# Editing a helical minibinder against a RelE/ParE family toxin

The target was a RelE/ParE family toxin from a type II toxin-antitoxin system in Flavobacteriaceae, and the binder was an 80-residue minibinder. Every structure here was modeled and every outcome predicted, with nothing measured.

Target sequence: MEINFTTSANISFEDEIEFILRKWNLDEVEKFMNLVDDFVNNLSKNPYLGKKSNKRAIRVFVISKQTTVIYKVFDDINRIDVLYFWNNKRNPKDLKKYII

Starting binder: SLSPEIKRLVEELKEFLRKAEEAYKNGNKSEVEEYASKVIEVAKELARELKKSGSKGNYSRVVLLVIAAEVIAKFFQSQQ

The two are predicted to dock like this:
Amino acid sequence: MEINFTTSANISFEDEIEFILRKWNLDEVEKFMNLVDDFVNNLSKNPYLGKKSNKRAIRVFVISKQTTVIYKVFDDINRIDVLYFWNNKRNPKDLKKYII
Amino acid sequence: SLSPEIKRLVEELKEFLRKAEEAYKNGNKSEVEEYASKVIEVAKELARELKKSGSKGNYSRVVLLVIAAEVIAKFFQSQQ
């Protein structure tokens, strides 16, 4: 199944890298990059890896204590769109506005 | 599949990033400046090539690599 990263996913990914560098270090960025790579590989094999959300076709997967990935499955065209890299330290109420 | 030009730029980006990281960990300020600048230059060229392709599917992961490499290289420069 083809995996695409949306503009909002790219921006939030950049924000996560910057956050990890400021709060921790380069080694933690490398670990994060490996977790993202592993997630993408597993997602291509199993699109339903994440938990269902309240929104149709939108799923969430916790890749670490710090980050949750939000994605949408388009079964009819064999595509997955990664929508957002969510920072788990943020207010959970804000998550709803990013899964639309 | 990735084009030969994009594949070549990806390998260059990874190699310069590895060298910049090694220089950073060793405290070699002149090498950090050299290799971080090369990472940013290659990242910009790679971004231009990705725009020419127009495809998001095959190149989406390469876009993430470009983003990470630029952030890391600029971080190294800021620490000099």

The binder's third helix made most of the contacts. At one end, its S60 hydrogen-bonded to the backbone of target F5, while its R61 formed a salt bridge with target D37 and a hydrogen bond with N41. Further along, binder L64, I67, A68, V71, I72, F75 and F76 covered a largely hydrophobic surface including target F5, F13, I17, L21, L26 and M33. From the first helix, binder K25 paired with target D27.

Each mutant was compared with the baseline, the best design up to that point.

## 1. S60A

S60A made predicted binding much weaker. Serine had rested against target N4 and F5 and bonded to the F5 backbone. Alanine only grazed I3, F5 and V40, suggesting that the hydroxyl helped seat this end of helix 3.

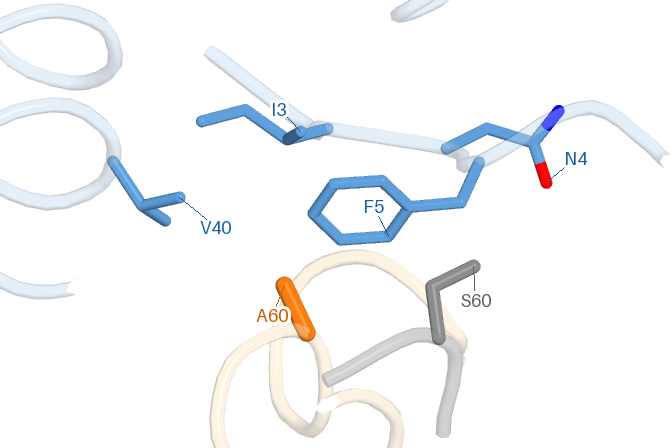
S60A near target I3, N4, F5 and V40, with the old side chain gray, the new one orange and target residues blue. The close-ups each come from a single predicted structure, whose polar contacts are dashed; the text goes by what most predictions agree on, which may be fewer bonds.

## 2. G57Y+L64Y+V71H

G57Y+L64Y+V71H scored below the baseline. In the loop, Y57 traded glycine's backbone bonds to target E2 and N4 for one to F5. Y64 kept leucine's contacts with target F5 and F13 and added a hydrogen bond to N10, while H71 bonded to E18 but lost valine's contact with I17. The binder shifted, and no single edit could be blamed.

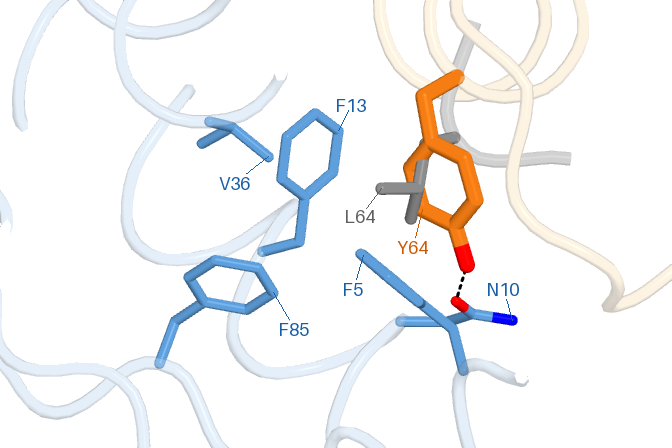
L64Y among target F5, N10, F13, V36 and F85.

## 3. K25T

With K25T, computed binding fell sharply. Lysine's salt bridge to target D27 disappeared, and the short, neutral threonine found no lasting partner. Reach and positive charge probably both helped in this pose, though the binder also lost its distant S60 hydrogen bond.

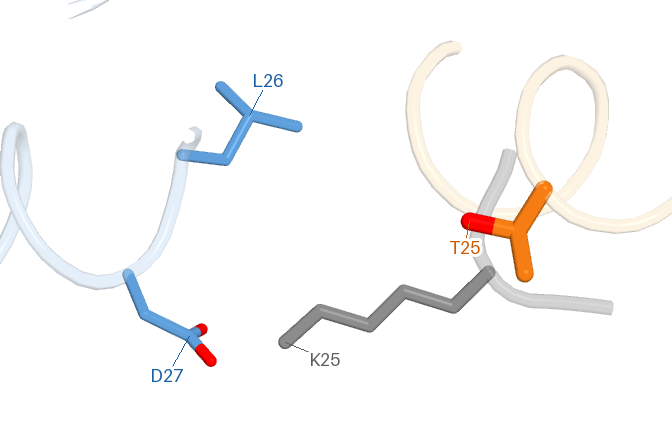
K25T beside target L26 and D27.

## 4. I67L

Predicted affinity was lower for I67L. Both side chains lay against target N10, F13 and E14, so the local contacts offered no explanation. Leucine's different branching may have nudged helix 3, since binder R61 lost touch with target V40, and binder I72 with V29.

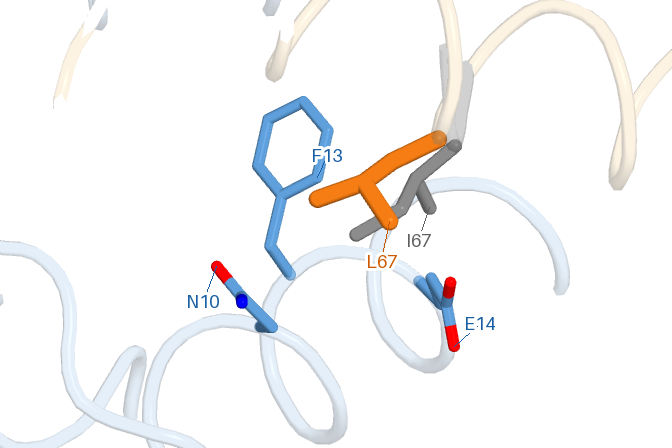
I67L against target N10, F13 and E14.

## 5. R61W

R61W was far less likely to bind, by the model. Tryptophan leaned on target M33 and D37, giving up arginine's salt bridge to D37, hydrogen bond to N41 and contact with V40. A bulky ring seemed a poor match for this partly polar patch.

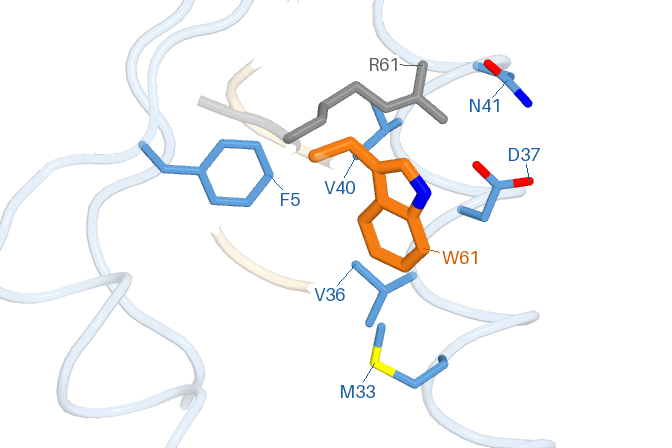
R61W with target F5, M33, V36, D37, V40 and N41.

## 6. F75L

F75L brought a large drop in predicted affinity. Leucine still met target L21, as phenylalanine had, and even reached R22, so the local contacts did not account for the loss. A broad aromatic face may simply have covered L21 better.

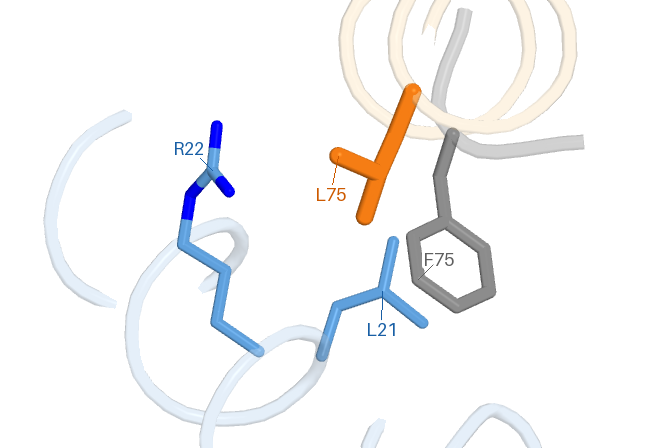
F75L next to target L21 and R22.

## 7. K56Q

Computed binding went down with K56Q. This loop lysine had only brushed target N4, and glutamine made similarly faint contact with E2 and N4. Losing a positive charge near acidic E2 might have mattered, but the contacts gave no clear reason.

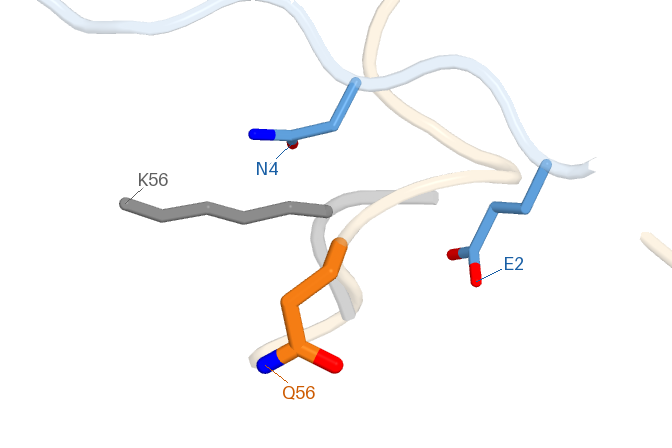
K56Q near target E2 and N4.

## 8. R61E

R61E weakened predicted binding. Glutamate put a negative charge beside target D37, likely turning attraction into repulsion, and the contacts with V40 and N41 were lost. After eight mutants, the starting design was still the baseline.

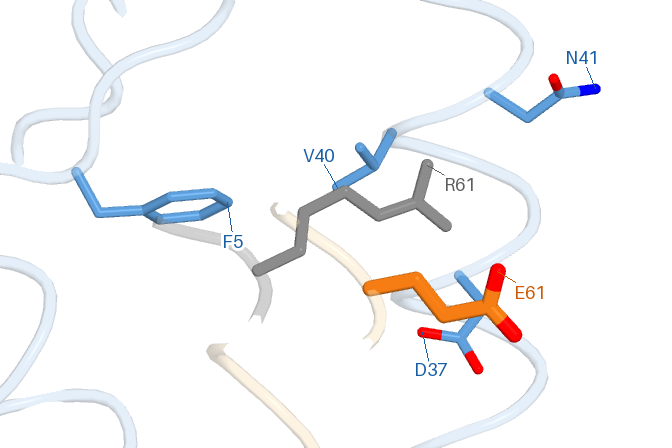
R61E with target F5, D37, V40 and N41.

## 9. V71T

Predicted affinity was higher with V71T, which became the new baseline. Threonine touched the same target residues as valine: E14, I17 and E18. Its similar shape and added hydroxyl plausibly suited a site where two glutamates flank a hydrophobic residue.

The whole binder also shifted, which may have contributed. Its Y59 settled against target I3 and F5, and its E21 moved away from the like-charged E30 and bonded to the L26 backbone. The S60 hydrogen bond and the K25 and R61 salt bridges were absent, so none was essential in this pose.

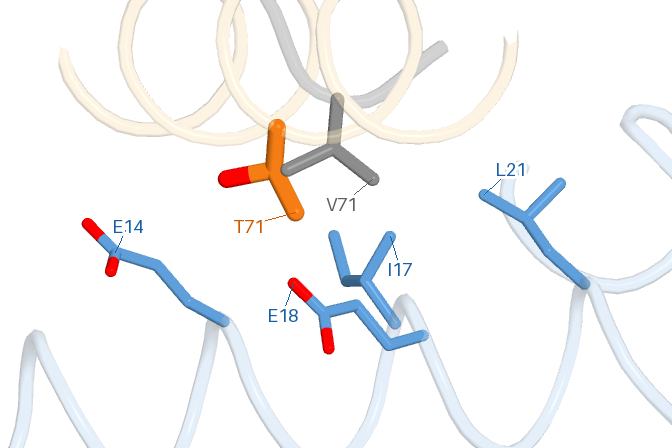
V71T among target E14, I17, E18 and L21.

## 10. L64I

L64I, made on the V71T baseline, scored below it. Leucine had nestled among target F13, M33 and V36, whereas isoleucine met F5, F13, V36 and V40. The pose moved and binder Y59 left target I3 and F5, suggesting that shape mattered here as well as hydrophobicity.

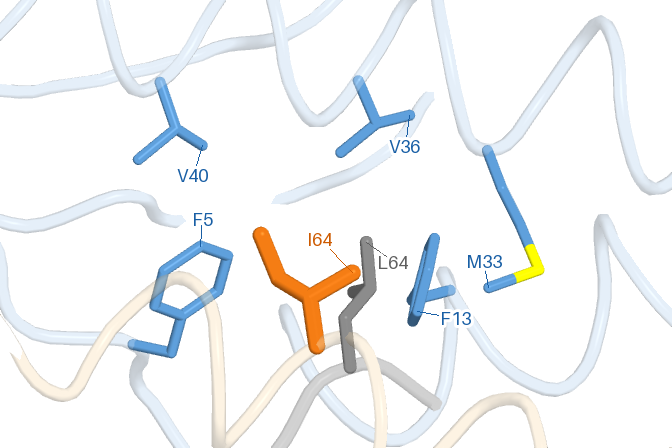
L64I among target F5, F13, M33, V36 and V40.

## 11. R61N

R61N left predicted binding about the same and was not kept. In this baseline, arginine lay along target M33 and D37 and hydrogen-bonded to N34. Asparagine bonded to D37 instead, apparently an adequate substitute that brought neither bulk nor negative charge.

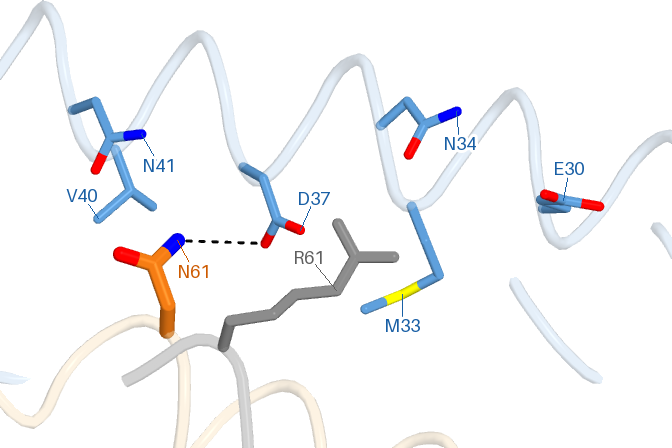
R61N with target E30, M33, N34, D37, V40 and N41.

## 12. Y59W

Y59W made the design less likely to bind, by the model. Both rings contacted target I3, F5 and V40, but only tyrosine hydrogen-bonded to D37. Losing that hydroxyl was a plausible cause, although binder L65 also lost contact with target M33.

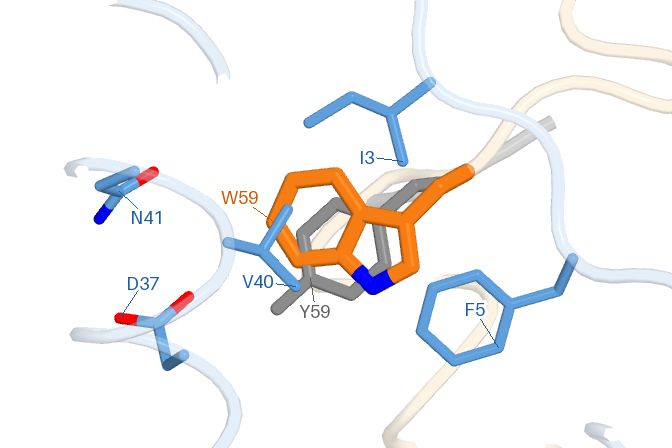
Y59W with target I3, F5, D37, V40 and N41.

## 13. K25R+L50I+F75W

Computed binding went up with K25R+L50I+F75W, and all three edits joined V71T in the baseline. Where K25 had lacked a stable partner, R25 formed salt bridges with both target D27 and E30. W75 kept a large ring on target L21 but no longer reached R22. Position 50, in helix 2, made no lasting target contact before or after.

The pose shifted again, with binder Y59 leaving the target and binder N58 bonding to the I3 backbone. The new salt bridges were an appealing explanation, but no mutant separated the three edits.

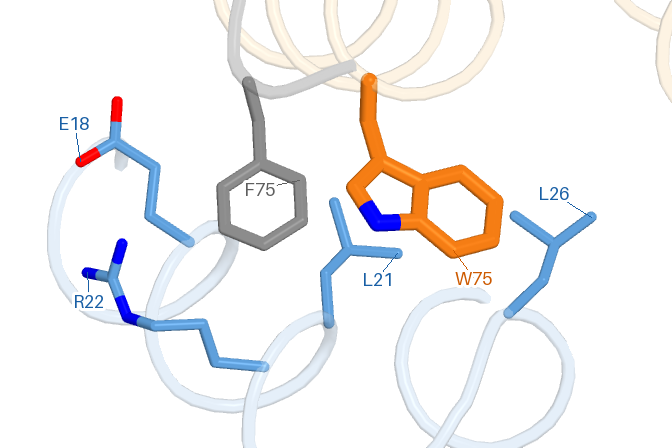
F75W with target E18, L21, R22 and L26.

## 14. N58G+Y59I+R61N

Predicted affinity was essentially unchanged by N58G+Y59I+R61N, so the baseline stayed. Glycine gave up N58's hydrogen bonds to target E2 and I3, and N61 merely touched D37, losing arginine's restored salt bridge. As the binder shifted, its R25 lost both bridges too. However, I59 lay along target I3, N4 and F5 and paired backbone to backbone with I3, which may have offset those losses.

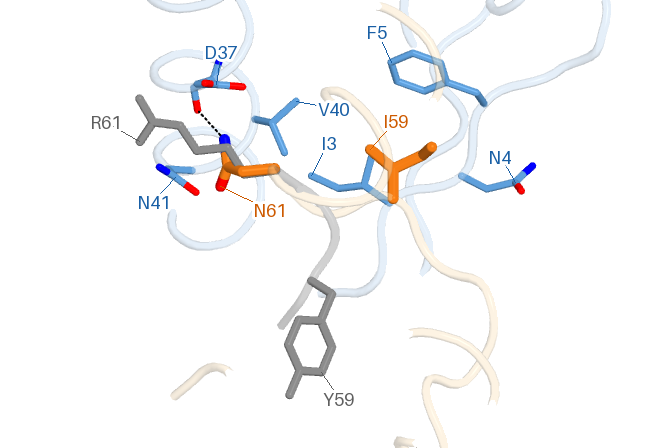
R61N and Y59I with target I3, N4, F5, D37, V40 and N41, the old binder laid onto the new pose.

## 15. R25A+N58F+I67Y

R25A+N58F+I67Y scored far below the baseline. The model could not place this mutant reliably, so its contacts were unknown. The edits removed the side chains that had bonded to target D27, E30, E2 and I3, and put a larger ring where I67 had met N10, F13 and E14. Any of these could have contributed.

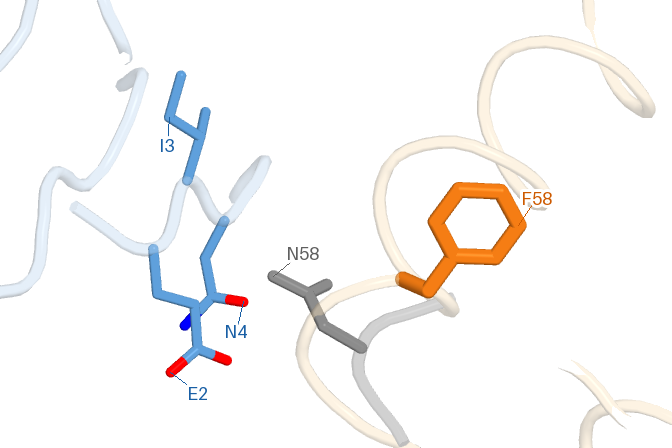
N58F near target E2, I3 and N4, with the mutant laid onto the earlier design's pose.

## 16. S60V+R61E+L64D

Predicted binding was much weaker for S60V+R61E+L64D. V60 touched target I3, F5 and V40 but lacked serine's bond to the F5 backbone, and E61 kept none of arginine's contacts. D64 placed a charge against hydrophobic F5 and F13, close to the like-charged D37. The pose shifted, and although each edit looked unfavorable, their effects could not be separated.

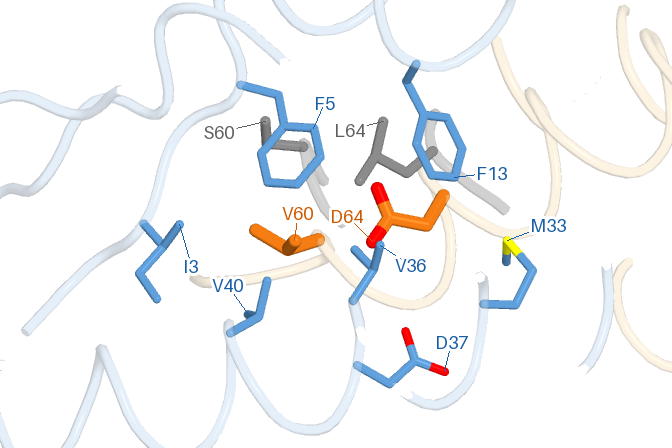
L64D and S60V with target I3, F5, F13, M33, V36, D37 and V40.

## The resulting design

The best design overall came from mutant 13 and carried K25R+L50I+V71T+F75W. Its predicted affinity was higher than that of the starting design, and its interface was modeled with confidence.

Final binder: SLSPEIKRLVEELKEFLRKAEEAYRNGNKSEVEEYASKVIEVAKELAREIKKSGSKGNYSRVVLLVIAAETIAKWFQSQQ

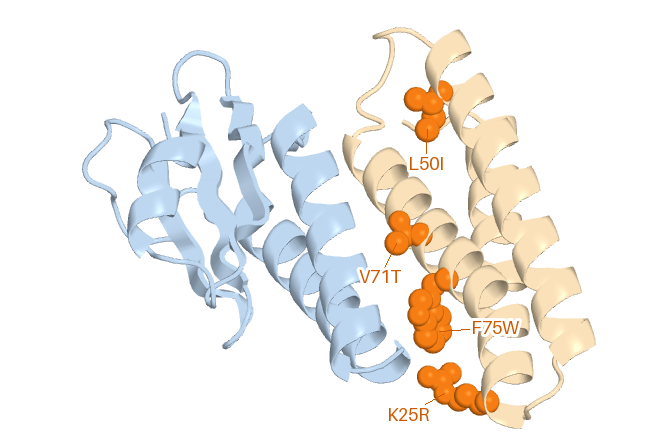
The whole final complex, with the target pale blue, the binder pale orange and the side chains that differ from the start as orange spheres.

## What this target wants

The predictions favored a hydrophobic face on binder helix 3, with leucine at 64 and isoleucine at 67 around target F13, and an aromatic ring at 75 over L21. Binder A68, I72 and F76 completed that face but were never varied. At 71, beside target I17 and two glutamates, threonine was preferred to valine, the only edit to improve predicted binding on its own.

Around that face, the predictions favored polar partners: a long, positive side chain at binder 25 near target D27 and E30, serine at 60 by the F5 backbone, and arginine or asparagine at 61 near D37. The loop at 58 and 59 could engage the target strand around I3 in more than one way.

The model disfavored negative charge near target D37, tryptophan at binder 59 or 61, and loss of the hydroxyl at 60 or the positive charge at 25 or 56. Even swapping leucine and isoleucine at 64 or 67 lowered predicted affinity, so conservative edits there deserve caution.